Scientist: Which surface does this nanobody cover on its target, a thermonuclease family protein from Phenylobacterium sp.?

The target sequence is: MLSYKPALPGVIAAITLVGCSRGSPLFMDVPAARAPQVLVLDPDALVIDGRHVRLSNAAAPHLAPHANCWGEALAARQVRQNVQGLVAEAREVTVTPTGGTDEDNRILARVSVDGVDLGQTLLDDGLAVAPGEPRFDWCGPLGANIARVPRVSALTRSGG

The starting nanobody is: QVQLVESGGGLVQAGGSLRLSCAASGRTFSLIITGWFRQAPGKEREIVGAITNARGKTYYADSVRGRVTISRDYAQNTVYLQMNSLKPEDTAVYYCAATDKLGGIRRFTPETASYWGQGTQVTVSS

The predicted pose of the binder on its target:
Amino acid sequence: MLSYKPALPGVIAAITLVGCSRGSPLFMDVPAARAPQVLVLDPDALVIDGRHVRLSNAAAPHLAPHANCWGEALAARQVRQNVQGLVAEAREVTVTPTGGTDEDNRILARVSVDGVDLGQTLLDDGLAVAPGEPRFDWCGPLGANIARVPRVSALTRSGG
Amino acid sequence: QVQLVESGGGLVQAGGSLRLSCAASGRTFSLIITGWFRQAPGKEREIVGAITNARGKTYYADSVRGRVTISRDYAQNTVYLQMNSLKPEDTAVYYCAATDKLGGIRRFTPETASYWGQGTQVTVSS
């Protein structure tokens, strides 16, 4: 008996025919196409429809100036850029609070992007560490490789 | 832009072992997942396994679990596929592939991989 039709099809069809008139309500937003308002501040911290959220299940590397090395800062920037790309294409973003706030008063929560947990995605791709996992040294093998590559600007300055 | 170059393919007897290499060059710091696919004659390309760039987490297809190991040399930007206890059904062209997109391990498919090597033939004789 769960018929999901809040408006009768025949009535909607009749209104649609009349809706070609002036001041038509036919220009209403399409509900399924309305994107959530998401801003990605840190790789694991977002503002979603005005709510400041920290992922409760995944801790990403830190952006500068809180990164411990250039490798961590670059990894953090990569993660944030990828999260920005994911949420920009999202049709739905859901926040499920898990209790409490972090030290910056962000809501600790699970965040789902089109039905897929964002924190778990970061963990699965090796871009974050879960609570209770041993700390990961973002400045280890990956950071060492990045730090060895000289910056182009540093190489060109000596020609001065 | 990233280039991937496979090496180490060849002919091996059943029960033998082989190690494939995938050397990456270019903007390799942008990669999230690197892994291996294979394609036997008349079959679709299938995943063999993958490794995450940042933390080195490994994932394997059920068909090869327990017989292969993926590892990484960060200094050489090289990913290895060690295959043991090889069977004739492992005969295929093996491809190195990589992605620079988030959600990569869950969607690491021929359609979503960003970069591909040329492929290397592995032939396992009876």

Colleague: It covers helices and adjoining loops, where the target's acidic Asp124 and Asp125 lie near nonpolar Leu122, Leu127 and Trp138. Numbering is sequential along each chain, with no antibody scheme. All structures and binding effects here are computed and would need experimental confirmation.

Scientist: Each round makes replacements in the incumbent, the best design so far. Is phenylalanine 29 to aspartate, in CDR1, likely to hurt the interaction?

Colleague: Yes, it likely hurts badly. Phe29 rests against the target's Ile146, and with aspartate no reliable bound arrangement emerges. Putting a charge against that nonpolar side chain is probably costly. The starting design stays.

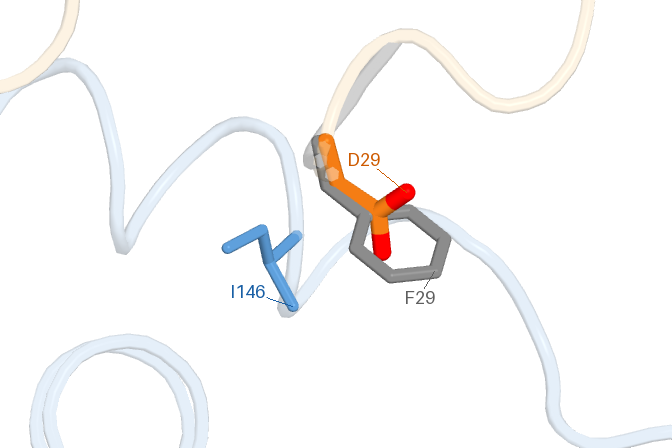
Phenylalanine 29 to aspartate near Ile146, with the old side chain gray, the new one orange and target residues blue. Each close-up shows one of several predicted models, with close polar atoms joined by dashes; a bond that most other predictions lack is treated as absent in the text.

Scientist: Tell me what isoleucine 33 to glutamate, in CDR1, does to affinity.

Colleague: It lowers predicted affinity sharply and is dropped. Ile33 only grazes the target's Asp125, and the variant has no dependable placement. Glutamate would bring negative charge to an acidic patch, so repulsion is plausible.

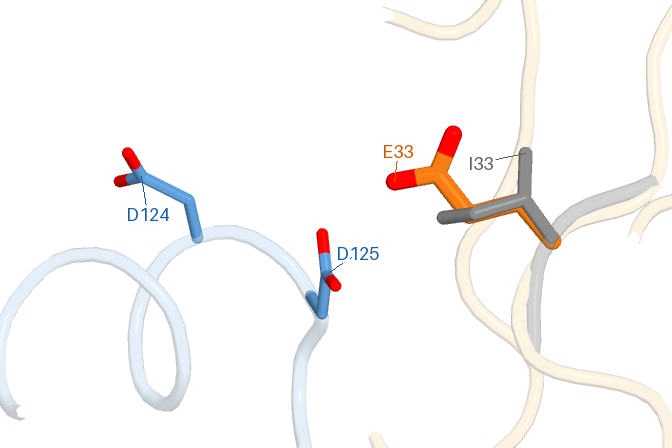
Isoleucine 33 to glutamate beside the target's Asp124 and Asp125.

Scientist: What does arginine 107 to proline do in CDR3?

Colleague: It greatly reduces predicted affinity, so it is discarded. Arg107 has no persistent target contact, yet proline leaves the complex unresolved. Its backbone constraint may distort the neighbouring binder residues, Gly103 through Arg106, which hold the target's Asp124 and Asp125.

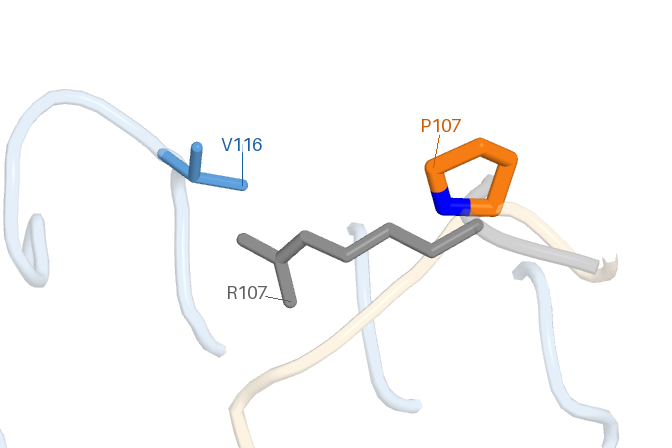
Arginine 107 to proline, with the target's Val116.

Scientist: Say whether threonine 52 to tyrosine, in CDR2, raises binding.

Colleague: It doesn't; predicted binding falls steeply, and threonine stays. Thr52 fits against the target's Asp125 and Gly126, whereas tyrosine gives no trustworthy complex. The ring may be too large for that space.

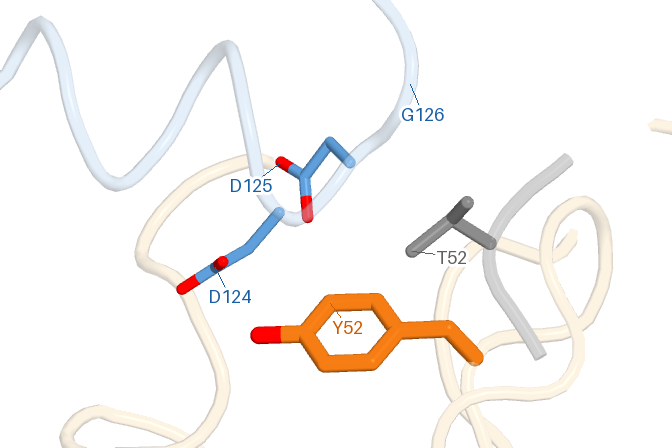
Threonine 52 to tyrosine near the target's Asp124, Asp125 and Gly126.

Scientist: How would you characterise the impact of alanine 54 to phenylalanine, in CDR2?

Colleague: The modelled bound state is stabilised, making this the incumbent. Ala54 merely brushes the target, while Phe54 presses against its Ala75, Leu127 and Trp138, probably burying more nonpolar surface. The binder also shifts, bringing its Phe29 against the target's Leu74, so the gain may not be purely local.

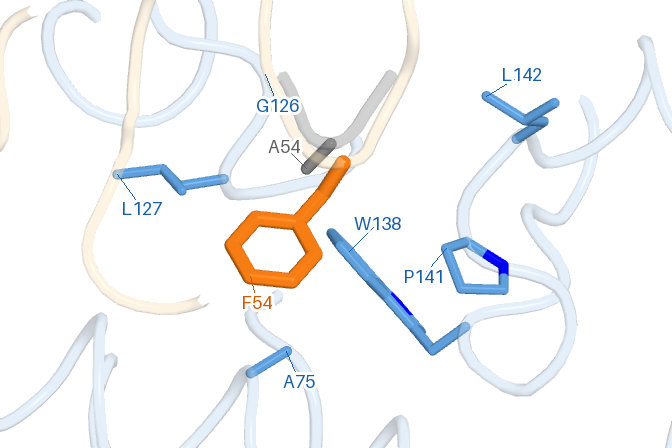
Alanine 54 to phenylalanine among the target's Ala75, Leu127 and Trp138.

Scientist: Do isoleucine 32 to leucine in CDR1, with glycine 104 to proline and isoleucine 105 to threonine in CDR3, improve complementarity?

Colleague: No, predicted binding worsens greatly, and all are dropped. Ile32 lies against the target's Asp125 and Leu127, Ile105 touches Asp124, and the backbones of Gly104 and Ile105 hydrogen-bond to Asp125. The variant has no credible placement. Proline lacks a backbone amide hydrogen, making it a suspect, but no replacement is isolated.

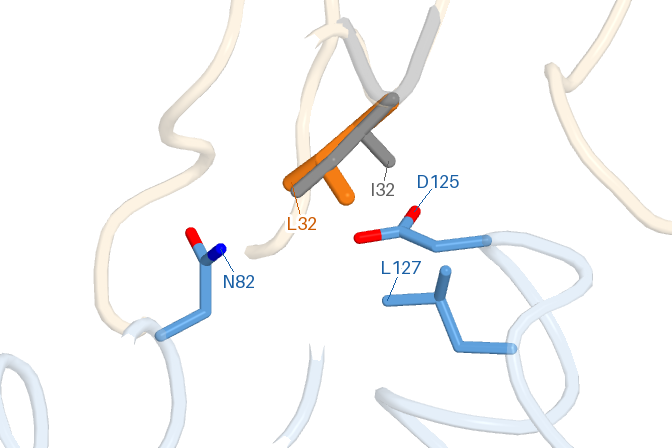
Isoleucine 32 to leucine near the target's Asn82, Asp125 and Leu127.

Scientist: Are serine 30 to glutamine, asparagine 53 to aspartate and arginine 106 to tyrosine, one in each CDR, likely to hurt?

Colleague: Yes, they likely hurt considerably and are rejected. The binder moves, and its residue 106 trades a salt bridge with the target's Asp124 for a hydrogen bond and packing. Residue 30 still skims Gln78, and residue 53 has no lasting contact either way. Losing the charge pair may contribute.

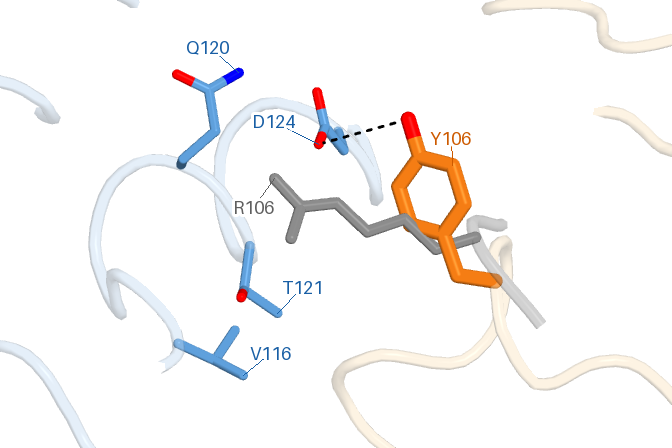
Arginine 106 to tyrosine near the target's Thr121 and Asp124.

Scientist: Tell me what leucine 102 to isoleucine, in CDR3, does to affinity.

Colleague: It leaves predicted affinity about unchanged, so the incumbent stays. Both side chains meet the target's Asn82, Val83 and Leu86, and the backbone hydrogen bond to Asn82 persists. Isoleucine exchanges Thr121 and Leu122 for Leu127. This largely nonpolar site between helices seems to accept either shape.

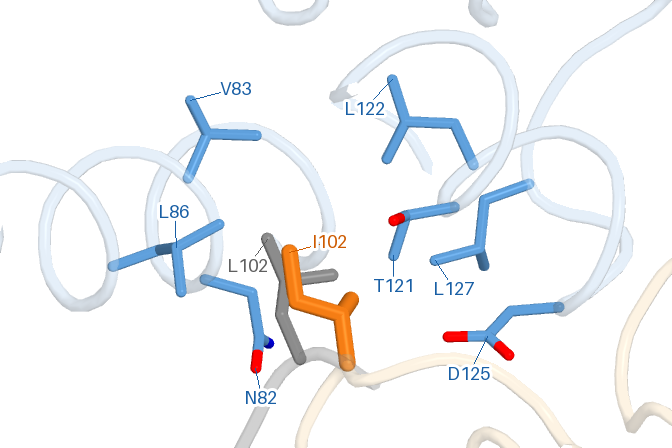
Leucine 102 to isoleucine among the target's Asn82, Val83, Leu86, Leu122 and Leu127.

Scientist: What do isoleucine 33 to lysine, glycine 56 to aspartate in CDR2, and leucine 102 to isoleucine do together?

Colleague: They raise predicted affinity and become the incumbent. Lys33 forms a salt bridge with the target's Asp125, which isoleucine only grazed. Asp56 newly brushes Leu142, and Ile102 sits against Asn82, Thr121 and Leu122. The gain comes despite losing the binder's Tyr59 hydrogen bond and Arg106 salt bridge to Asp124. Charge complementarity at 33 fits the glutamate result, though lysine is never tried alone.

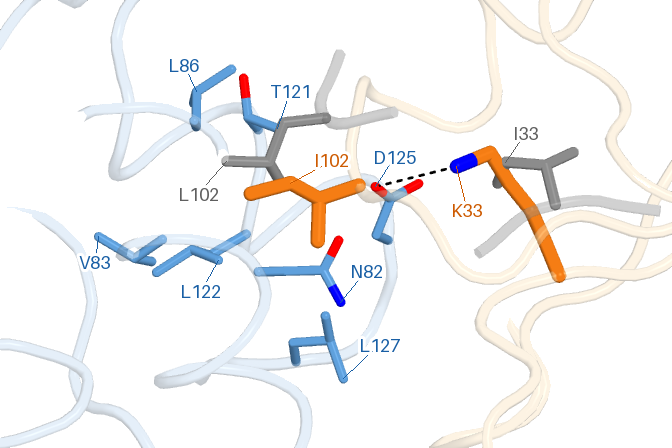
Leucine 102 to isoleucine and isoleucine 33 to lysine, with the target's Asn82, Leu122 and Asp125.

Scientist: Say whether serine 30 to leucine, arginine 55 to asparagine in CDR2, and isoleucine 102 to glutamine raise binding.

Colleague: They don't; predicted binding drops heavily, and none is kept. No convincing complex forms. Ser30 contributes little contact, but Arg55 lies along the target's Gly126, Phe136 and Trp138 and hydrogen-bonds to the Ala128 backbone. Asparagine probably lacks that reach, while glutamine puts a polar group where Ile102 meets Leu122. The blame can't be apportioned.

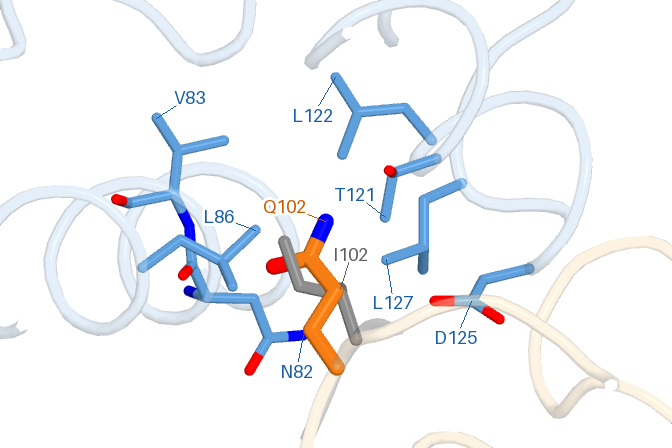
Isoleucine 102 to glutamine near the target's Asn82, Thr121 and Leu122.

Scientist: How do phenylalanine 29 to aspartate, serine 30 to phenylalanine and isoleucine 102 to phenylalanine affect the bound state?

Colleague: It is predicted to be destabilised, so the incumbent holds. Phe102 spreads onto the target's Val83, Leu86, Leu118 and Leu127, and Phe30 settles against Gln78. Residue 29 leaves Leu74 for Ile146 and Val149, both nonpolar. Aspartate there is unfavourable alone, so its cost may outweigh the added packing.

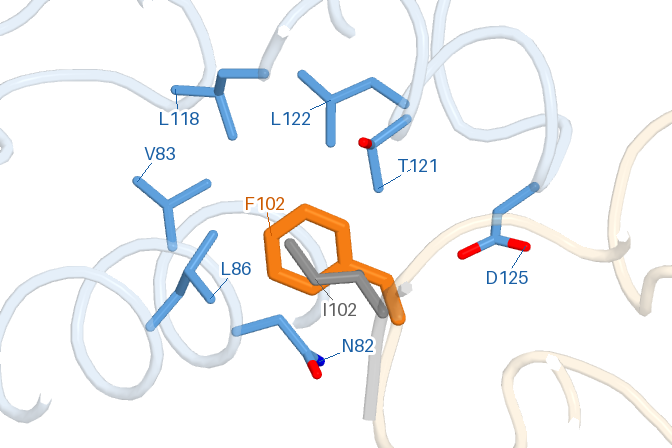
Isoleucine 102 to phenylalanine among the target's Val83, Leu86, Leu118 and Leu122.

Scientist: Does phenylalanine 29 to histidine improve complementarity?

Colleague: No, predicted binding is essentially unchanged, and it isn't adopted here. Histidine keeps the contact with the target's Leu74, and the binder's Ile102 picks up Val83. A flat, mostly uncharged ring apparently substitutes where aspartate cannot.

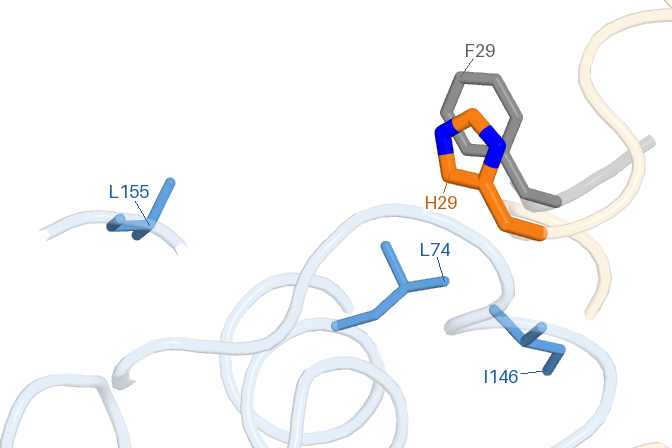
Phenylalanine 29 to histidine near the target's Leu74, Ile146 and Leu155.

Scientist: Is arginine 27 to leucine in CDR1, with threonine 52 to glutamine and asparagine 53 to phenylalanine, likely to hurt?

Colleague: Yes, it likely does, and the set is dropped. Gln52 keeps threonine's contact with the target's Asp125 and adds a hydrogen bond to the Asp124 backbone. Phe53 skims Ile146, as asparagine does, plus Leu142, and residue 27 stays unengaged. These contacts don't explain the decline.

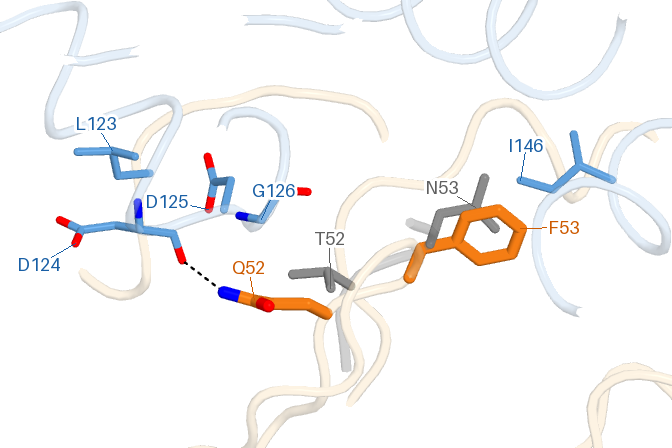
Threonine 52 to glutamine and asparagine 53 to phenylalanine, with the target's Asp124, Asp125 and Ile146.

Scientist: Tell me what glycine 26 to tyrosine, arginine 27 to glutamate and lysine 33 to arginine, all in CDR1, do to affinity.

Colleague: They leave predicted affinity much the same and aren't carried forward. Previously unengaged, residue 26 now meets the target's Pro150, and 27 grazes Val152 and Ser153. Arg33 preserves the Asp125 salt bridge and adds a hydrogen bond to the Asp124 backbone. Either positive side chain seems acceptable, and the peripheral contacts bring no evident gain.

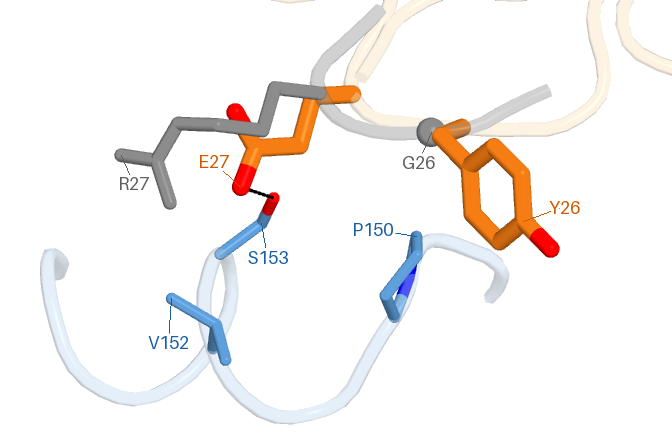
Glycine 26 to tyrosine and arginine 27 to glutamate near the target's Pro150, Val152 and Ser153.

Scientist: What does reverting phenylalanine 54 to alanine do?

Colleague: It leaves predicted affinity about level, so Phe54 stays. The ring's packing against the target's Ala75, Gln78, Leu127, Trp138 and Ile146 gives way to contact with Ala144. Meanwhile the binder's Arg55 gains a backbone-to-backbone hydrogen bond with Leu142, Lys57 reaches Asp124, and Ile102 meets Val83. These may compensate, making the ring dispensable in this background.

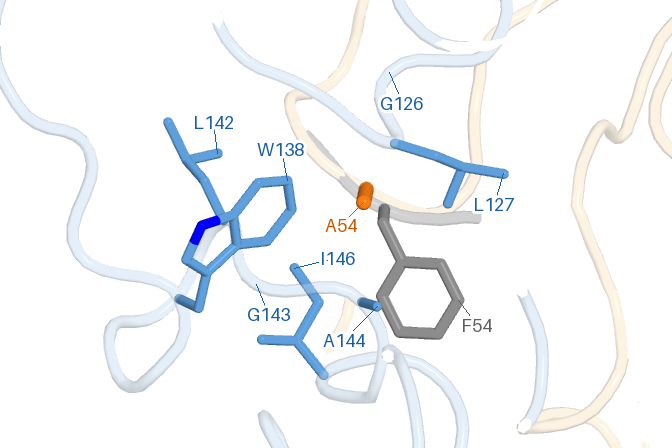
Phenylalanine 54 to alanine near the target's Leu127, Trp138, Ala144 and Ile146.

Scientist: Say whether threonine 52 to leucine and lysine 57 to glutamine in CDR2, with lysine 101 to glutamine in CDR3, raise binding.

Colleague: They don't; predicted binding falls a long way, and they are rejected. Residue 52 still meets the target's Asp125, and 101 remains marginal. But Gln57 loses lysine's hydrogen bond to the Leu123 backbone and its Gly126 contact, while the binder's Arg55 lets go of Ala128 and Trp138. A loosened CDR2 and less positive charge near the aspartates could both contribute.

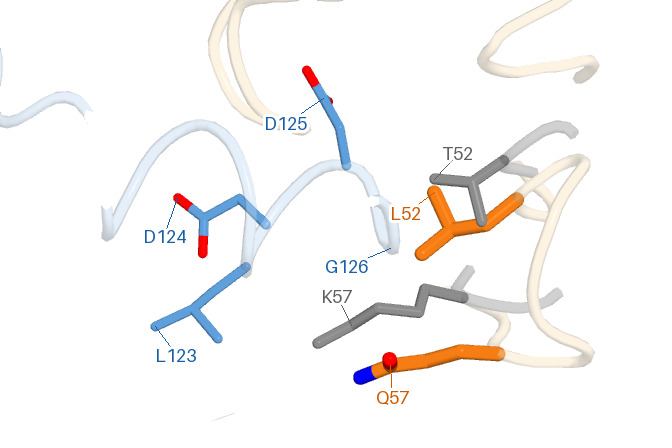
Threonine 52 to leucine and lysine 57 to glutamine beside the target's Leu123 through Gly126.

Scientist: How would you characterise phenylalanine 29 to valine, isoleucine 32 to tyrosine and aspartate 56 to tryptophan together?

Colleague: The modelled bound state is strongly destabilised, so the incumbent remains. Val29 retains the target's Leu74, and residue 56 moves from Leu142 to Pro141. Tyr32 keeps Leu127 but leaves Asp125, hydrogen-bonding to the Gln78 and Val79 backbones. The binder shifts, its Arg55 losing Trp138 and its framework Tyr74 losing Asn145. The added bulk may displace it.

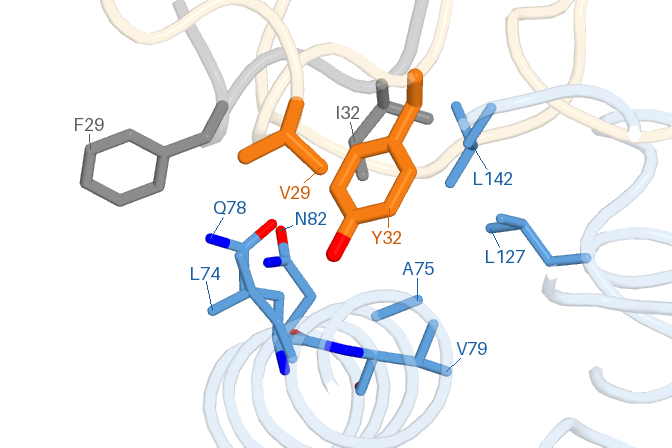
Isoleucine 32 to tyrosine and phenylalanine 29 to valine, with the target's Leu74, Gln78, Val79 and Leu127.

Scientist: Do phenylalanine 29 to histidine, phenylalanine 54 to alanine and, in CDR3, threonine 112 to glutamine improve complementarity?

Colleague: Yes, predicted binding improves, giving a new incumbent. Residue 29 moves from the target's Leu74 to Ile146, and Ala54 only brushes the surface around Trp138. The binder's Arg55 gains the Leu142 backbone hydrogen bond, Tyr74 meets Arg148, and Ile102 meets Val83. The first two replacements are each neutral alone, and residue 112 has no stable contact before or after, so the cause is unclear.

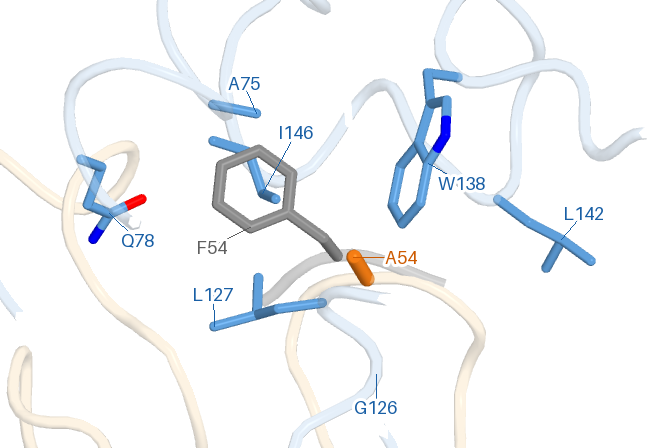
Phenylalanine 54 to alanine near the target's Gly126, Trp138 and Leu142.

Scientist: Which design is best overall?

Colleague: That one, with a confidently modelled interface and predicted binding far better than the start. It carries His29, Lys33, Asp56, Ile102 and Gln112, with residue 54 back to alanine.

Its sequence is: QVQLVESGGGLVQAGGSLRLSCAASGRTHSLIKTGWFRQAPGKEREIVGAITNARDKTYYADSVRGRVTISRDYAQNTVYLQMNSLKPEDTAVYYCAATDKIGGIRRFTPEQASYWGQGTQVTVSS

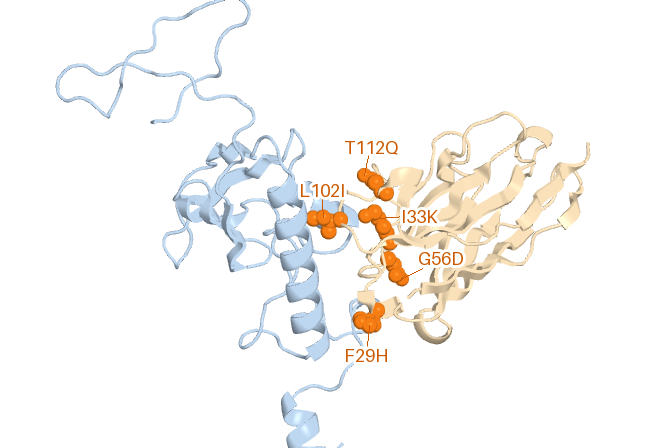
The whole final complex, target pale blue and binder pale orange, with side chains that differ from the start as orange spheres.

Scientist: So what does this target want from a binder?

Colleague: The predictions favour positive charge and backbone hydrogen bonds around its acidic patch. That means lysine or arginine at binder position 33 facing Asp125, Arg106 and Lys57 by Asp124, and the backbone of residues 103 to 105 holding Asp125. They also favour long Arg55 against the target's Phe136 and Trp138, leucine or isoleucine at 102 between the helices, Ile32 against Leu127, compact Thr52, and phenylalanine or histidine at 29. Position 54 takes alanine or phenylalanine, depending on background.

They disfavour aspartate at 29, glutamate at 33, tyrosine at 52 and proline at 107. The case against proline at 104, bulk at 32, and replacing residues 55, 57 or 106 is less certain, because those replacements only come in groups.